Designing a minibinder against a Bet v I/Major latex protein domain-containing protein

The target is a Bet v I/Major latex protein domain-containing protein from Myrtales.

Target sequence: MGLEGKLEFEVEIQSSADEFYNIWRNHMYHLPNASSDAVQSVQLHEGEWHSEDAVKLWTYTVEGKTLTVKERIEVDDANKVLIFNIIGGDLLEEFKTFKAIVKMIAKSDGRGSLAKWTLEYEKLHEGVADPTACKDLEIKLTKDTDAHIINNA

Starting minibinder: MYTVKRISLLVEASADGLILHVAVTVTGEDARGRTRSVEKRSSLPAPVSLRELDALIDRLKAEAERELQ

In silico complex, binder last:
């Protein structure tokens, strides 16, 4: 079965692993402010905001096209890993399964941190392209979050 | 007892730039045990700093809680 795929990429940022992790783990509703040209909203759809059983609805823009996704998060706070399980919305029109994983890594020289992203997916059919637009969006959101943190001072 | 049910940020384009709409919904019980929800909103030019955003959210939460009393 050639429908399963994975994209791995890294983004270097100036903020600490803890600062970045806190925004994405606990304050994702900041993303429309941080990435105001790409994210229109991130709303709590079900459950409590900080809970892993919570469902969040994203409205965002890629290449002039407004899309929605629903996600449920899994967390590993000790390792600063967040898993975003896509459970609804526009991505599931092309993908049977889709998850995005970020691990925040402190750099050994004490200068900033590294966001290590993995997109894991199964395509609905062989004609579906690899999700490079999702990769580009995650890179942008990572950099915009970093700027949001750094420029708050 | 009050619980924040929803925090919603929405960014909208306008002729003068980007507008950030912030809404906070708080749920509480009245003296008879009935559940009530109150939503408070504010709009301002986007983006704002992290500190300003947190302060605004806290202010809207407090306003909603006062209305539930």
């Amino acid at each position: 079965m050639g429908l399963e795929g994975k994209l791995e990429f890294e983004v270097e940022i100036q903020s600490s692993a803890d600062e970045f992790y806190n925004i994405w783990r606990n304050h994702m509703y900041h993303l429309p402010n941080a990435s105001s040209d790409a994210v229109q909203s991130v709303q709590l759809h079900e459950g409590e905001w900080h809970s892993e059983d919570a469902v969040k609805l994203w409205t965002y823009t890629v290449e002039g096209k407004t899309l929605t996704v629903k996600e449920r998060i899994e967390v590993d706070d000790a390792n600063k890993v967040l898993i975003f399980n896509i459970i609804g919305g526009d991505l599931l029109e092309e993908f049977k399964t889709f998850k995005a994983i970020v691990k925040m890594i402190a750099k050994s020289d004490g200068r900033g941190s590294l966001a290590k992203w993995t997109l894991e997916y199964e395509k609905l059919h062989e004609g579906v392209a690899d999700p490079t637009a999702c990769k580009d969006l995650e890179i942008k959101l990572t950099k915009d979050t970093d700027a949001h943190i750094i420029n708050n001072a | 007892m009050y619980t924040v049910k929803r925090i919603s940020l929405l960014v909208e384009a306008s002729a003068d730039g980007l507008i950030l709409h912030v809404a906070v919904t708080v749920t509480g019980e009245d003296a008879r045990g009935r559940t009530r929800s109150v939503e408070k909103r504010s709009s301002l030019p986007a983006p704002v700093s992290l500190r300003e955003l947190d302060a605004l959210i806290d202010r809207l939460k407090a306003e909603a809680e006062r209305e539930l009393q």

All structures and binding changes described here come from computer predictions of the interface, and none is measured.

Q: What does R6L/L50R/I57L do to the starting design, which is the initial baseline?

A: It is predicted to impair binding, and the variant has no reliable pose. The binder's Leu50, on helix 1, normally rests against target His30, His148 and Asn152, whereas its Arg6 and Ile57 only graze the target. A charged arginine may suit that site poorly, but the swaps cannot be judged separately.

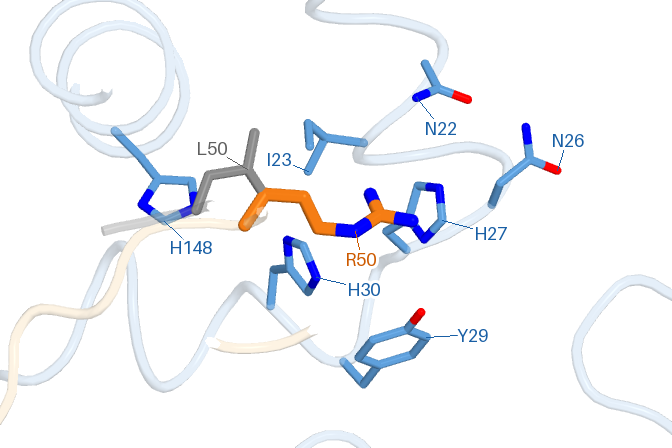
L50R laid onto the earlier pose near target His30 and His148, with the old side chain gray, the new one orange and target residues blue. Only one of the repeated predictions is pictured each time, with dashes for its possible hydrogen bonds; the text follows the consensus of the predictions, so the two can differ.

Q: How does V11A/I57V fare?

A: The calculation disfavors it and cannot place the binder with confidence. Val11, on the binder's strand 1, covers target Pro32 and Ser36 and forms a backbone hydrogen bond with target Gln40. Alanine could keep that bond but offers less nonpolar surface. Trimming binder Ile57, which brushes target Tyr29, may also contribute.

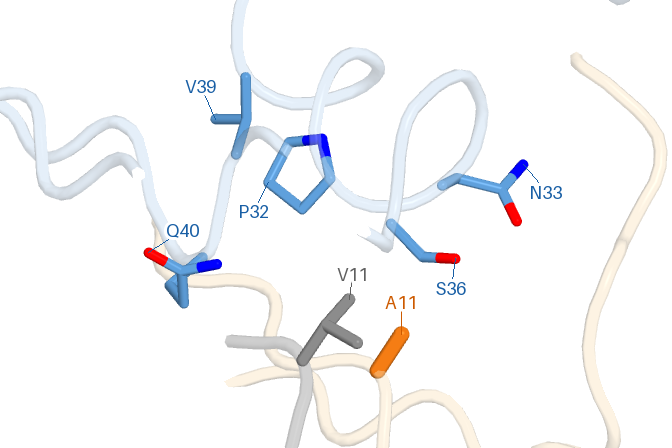
V11A beside target Pro32, Ser36 and Gln40.

Q: What about L50M on its own?

A: This swap is predicted to improve binding greatly and becomes the baseline. Like leucine, the binder's Met50 packs against target His30, His148 and Asn152, and it also reaches Ile149, although the backbone hydrogen bond to Asn152 drops out. A longer, unbranched, flexible side chain probably fits better among these helical target residues.

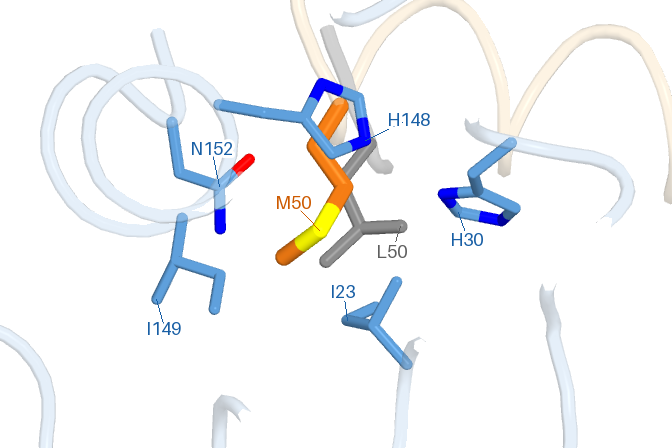
L50M among target His30, His148, Ile149 and Asn152.

Q: What follows from A46N?

A: The calculation strongly disfavors it, and no dependable pose emerges. Ala46 lies in a binder loop and only skims target Ser36, so the contacts do not explain so large an effect.

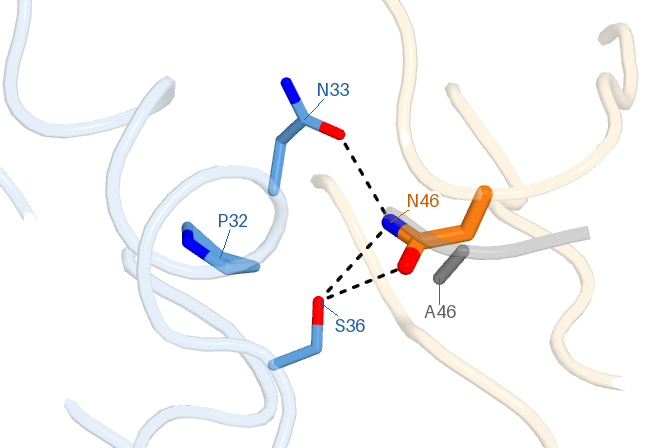
A46N near target Pro32, Asn33 and Ser36.

Q: Does I7T/L53V help or hurt?

A: It is predicted to improve binding, and both swaps enter the baseline. Binder Ile7 packs on target Tyr29, while its replacement, threonine, lies lightly against target Leu44, Gly47 and Glu48. On the binder's helix, Val53 keeps leucine's contact with target His30 but lets go of Asn33.

The pose also shifts. Binder Leu9 leaves target Pro32, meets Trp49 and pairs its backbone with Leu44, and binder Leu10 settles on target Gln43. In exchange, binder Ser8 loses a hydrogen bond to Gln43 and binder Val11 leaves target Ser36. The smaller side chains may let the binder's strand lie better along the target's.

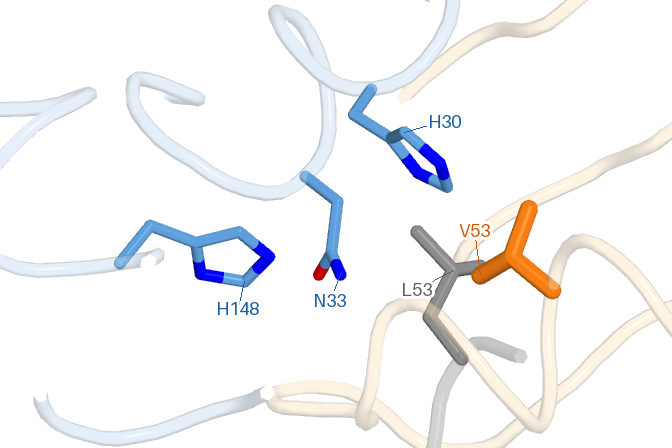
L53V with target His30, Asn33 and His148.

Q: What happens with A13M/A46N/A55D?

A: The calculation favors this design, and all three swaps join the baseline. On binder strand 1, Met13 keeps alanine's packing on target Pro32 and Ser36 and its backbone bond with Gln40, and extends to Asn33. Binder Asn46 only grazes Asn33, and binder position 55 has no lasting target contact before or after. Elsewhere, binder Met50 leaves target Ile23 and rearranges against Asn152, while binder Leu20 leaves Pro32.

Methionine's reach is a plausible source of the gain, though it is not isolated. A46N, strongly disfavored earlier, is evidently tolerated in this setting.

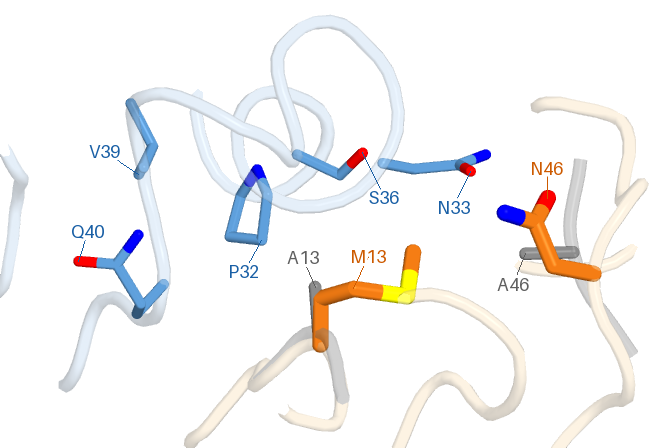
A13M and A46N near target Pro32, Asn33, Ser36 and Gln40.

Q: Where does L10I/N46E/V48A lead?

A: Binding is predicted to be impaired, so the baseline stays. The swapped binder residues keep their contacts: Ile10 rests on target Gln43, Glu46 skims target Asn33, and Ala48 still bonds to Asn33 through its backbone. Binder Met13 loses Asn33 while Leu20 regains target Pro32, a small exchange that gives no clear explanation.

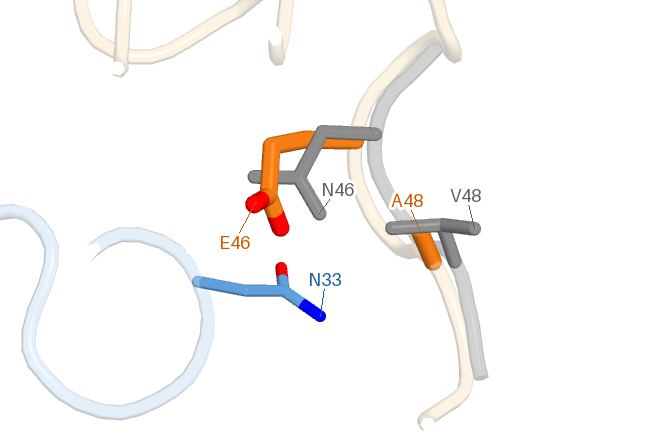
V48A and N46E around target Asn33.

Q: How is L9M/M50Q/D54P judged?

A: It is heavily disfavored by the calculation, with no trustworthy pose. In the baseline, binder Leu9 packs on target Tyr29 and Trp49, binder Met50 fills its site by target His30 and Ile149, and binder Asp54 hydrogen-bonds to Tyr29 and His30. Glutamine is more polar than methionine, and proline cannot make aspartate's bonds and may distort the helix. Any of the swaps could be responsible.

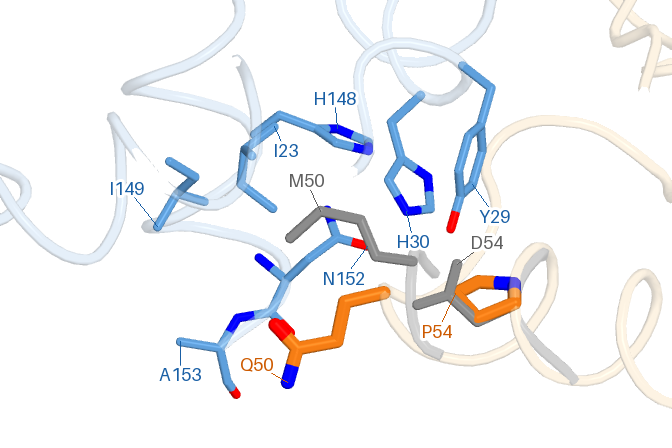
M50Q and D54P laid onto the earlier pose near target Tyr29, His30, His148 and Asn152.

Q: What comes of R6H/S8Y/L20Y?

A: The prediction is a severe impairment of binding. Where arginine only brushes the target, binder His6 hydrogen-bonds to target Gly47 and Glu48. On binder strand 2, Tyr20 keeps leucine's contact with target Asn33, adds Pro32 and bonds to the backbone of Tyr29. Binder Tyr8, however, loses serine's bond to the backbone of target Leu44. That loss, or crowding by the large rings, may outweigh the new contacts.

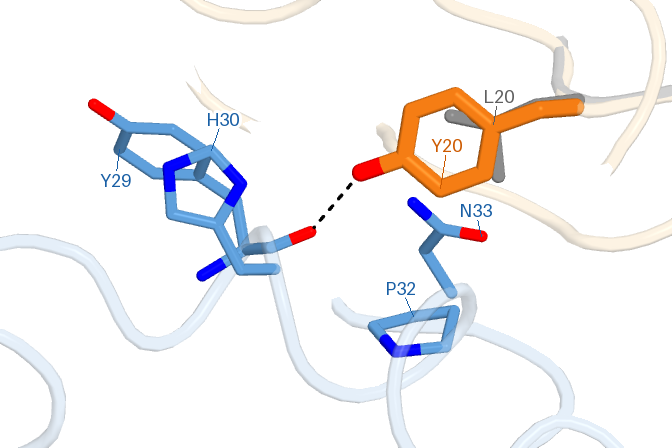
L20Y beside target Tyr29, Pro32 and Asn33.

Q: What is the effect of L9R alone?

A: It is predicted to impair binding sharply. The binder's Arg9 retains the backbone bond with target Leu44 but loses leucine's packing on Tyr29 and Trp49, and binder Met50 stops packing on target Asn152. This isolated swap suggests that strand pairing is not enough here, and that the aromatic pair needs a nonpolar partner.

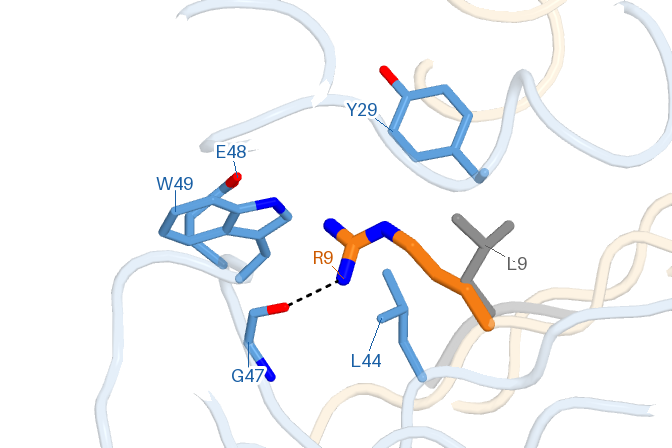
L9R with target Tyr29, Leu44 and Trp49.

Q: And M50N?

A: The calculation disfavors it. Binder Asn50 still touches target His30 and His148, keeps the backbone bond to Asn152 and even adds a hydrogen bond to His148. Yet it no longer packs on Ile149 or Asn152. The new polar bond apparently cannot repay the loss of methionine's reach and nonpolar surface.

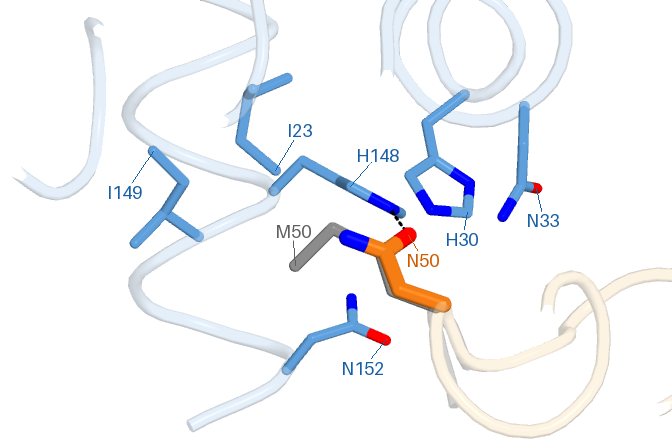
M50N among target His30, His148, Ile149 and Asn152.

Q: How does L10I/M13N/I57V compare with the baseline?

A: Predicted binding is greatly impaired. Binder Asn13 gains hydrogen bonds to the backbone of target Pro32 and Val39 but gives up methionine's packing on Asn33. Binder Val57 only grazes target Tyr29, on which isoleucine packs, while binder Ile10 stays on target Gln43. Binder Met50 also shifts from target Asn152 toward Ile23. Reduced packing may again count for more than added hydrogen bonds.

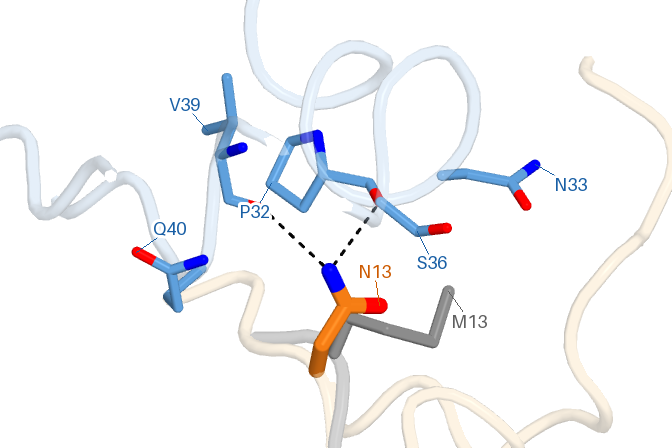
M13N near target Pro32, Asn33, Ser36 and Val39.

Q: What does the calculation make of L10S/M50F?

A: It disfavors the pair. Binder Phe50 keeps target His30 and His148 but contacts Ile23 and Ala34 in place of Ile149 and Asn152. Binder Ser10 has only a faint contact with target Gln43, which leucine covers. Along the same binder strand, Leu9, Val11 and Met13 lose target Trp49, Tyr29 and Asn33, respectively. The rigid ring, the smaller serine or both may loosen the strand's fit.

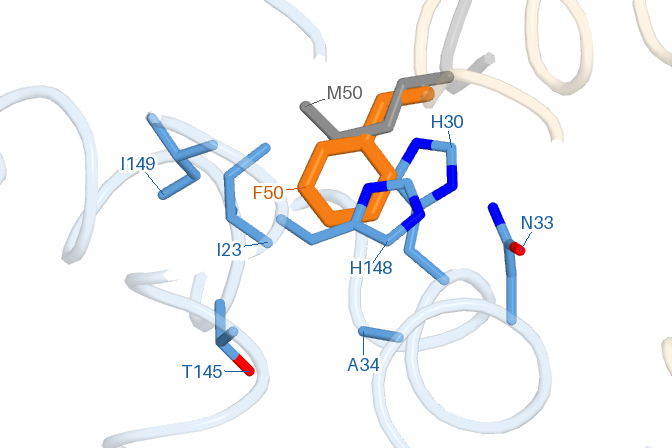
M50F with target Ile23, His30, Ala34 and His148.

Q: What results from L9W/L10T/D54Y?

A: Binding is predicted to be badly impaired, and the pose is uncertain. Tryptophan may be too bulky for binder Leu9's place against target Tyr29 and Trp49. Threonine also offers target Gln43 less surface than leucine does, and tyrosine removes the carboxylate with which binder Asp54 engages target Tyr29 and His30.

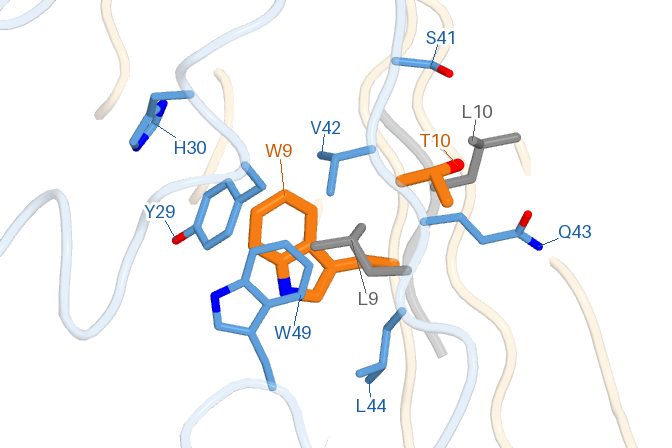
L9W and L10T laid onto the earlier pose near target Tyr29, Gln43 and Trp49.

Q: How about L9K/V48H/S49T?

A: This design is strongly disfavored by the calculation and has no convincing pose. Lysine puts a charge where binder Leu9 meets the target's aromatic rings, echoing L9R. The swaps in the binder's loop may matter too, since Val48 bonds through its backbone to target Asn33 and Ser49 skims target Asn152.

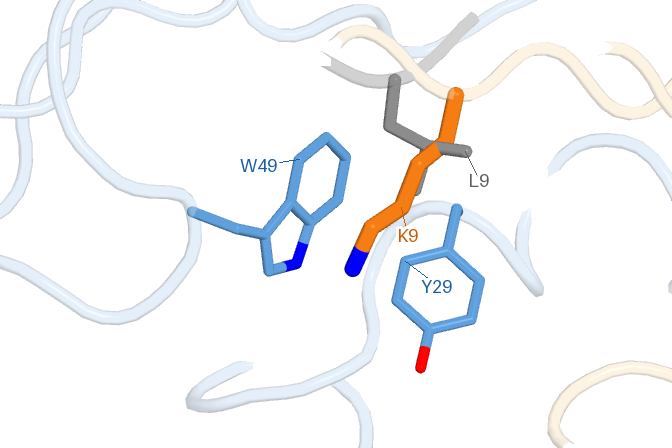
L9K beside target Tyr29 and Trp49.

Q: What does K5E/L9I/V11A do?

A: A large impairment of binding is predicted, and the binder cannot be placed reliably. Isoleucine keeps binder position 9 nonpolar but branches closer to the backbone. Alanine shortens binder Val11, which in this baseline packs on target Tyr29 and Pro32 and pairs with Val42. K5E brings a negative charge near target Glu48. Each is a possible cause.

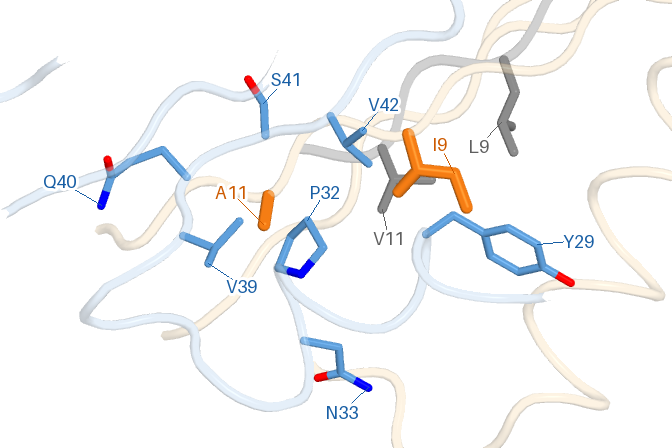
L9I and V11A laid onto the earlier pose near target Tyr29, Pro32 and Val42.

Q: How does K5P/L9F/V48Q turn out?

A: The calculation disfavors it. Binder Phe9 preserves leucine's contacts with target Tyr29, Trp49 and Leu44, but neighboring Val11 loses Tyr29. Binder Gln48 lacks valine's backbone bond to target Asn33, and binder Pro5 drops lysine's faint contact with target Glu48. The ring may crowd Val11, though the loop change could also be costly.

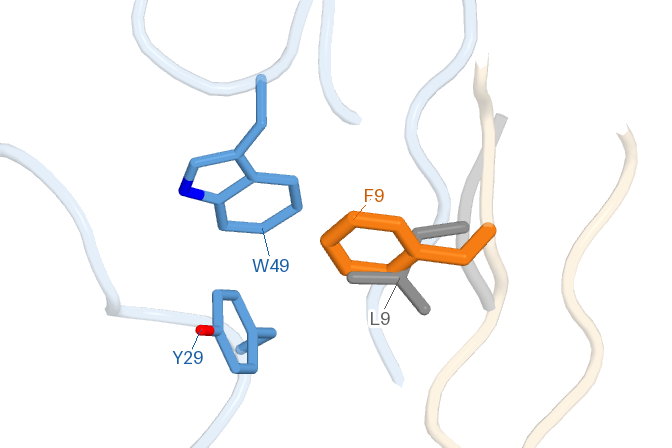
L9F against target Tyr29 and Trp49.

Q: What happens with L9F/L10I/S49Q?

A: It is predicted to impair binding, leaving the baseline unchanged. Binder Phe9 adds packing on target Leu44, binder Ile10 adds target Ser41 to its contact with Gln43, and binder Gln49 skims target Asn152 as serine does. Binder Val11 again loses target Tyr29. Both designs with Phe9 share that loss, which suggests that the ring gains its place at a neighbor's expense.

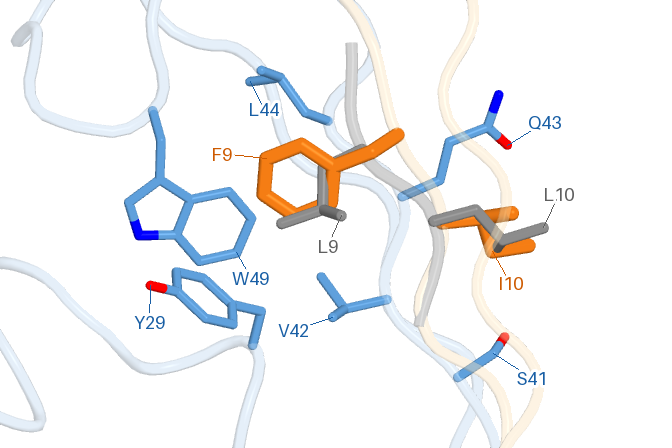
L9F and L10I with target Tyr29, Ser41, Gln43, Leu44 and Trp49.

The best design overall carries I7T/A13M/A46N/L50M/L53V/A55D. It is predicted to improve binding greatly over the start, and its modelled interface is confident.

Final sequence: MYTVKRTSLLVEMSADGLILHVAVTVTGEDARGRTRSVEKRSSLPNPVSMREVDDLIDRLKAEAERELQ

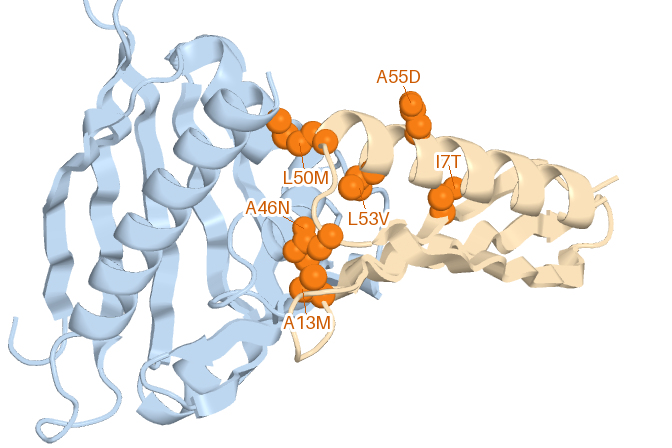
The whole final complex, with the target pale blue, the binder pale orange and the side chains that differ from the start as orange spheres.

The predictions favor a binder strand that pairs with the target's backbone at Leu44, Val42 and Gln40, through binder positions 9, 11 and 13. Leucine is the preferred side chain at binder position 9, against target Tyr29 and Trp49. The favored strand also has Ser8 bonding to target Leu44, Leu10 over Gln43, Val11 on Tyr29 and Pro32, and the long Met13 across Pro32, Asn33 and Ser36.

On the binder's helix, the clearest preference is a flexible, nonpolar methionine at position 50, among target His30, His148, Ile149 and Asn152. Beside it, the best design uses the compact Val53 and the hydrogen-bonding Asp54 against target Tyr29 and His30, with Ile57 on Tyr29, though these are never tested singly.

The predictions argue against charge at binder position 9 and a short polar side chain at 50. With less certainty, because the swaps come in groups, they also discourage large rings at either position and shortening Val11 or Ile57. Across these designs, well-fitted nonpolar packing tends to be favored over extra hydrogen bonds gained at its expense.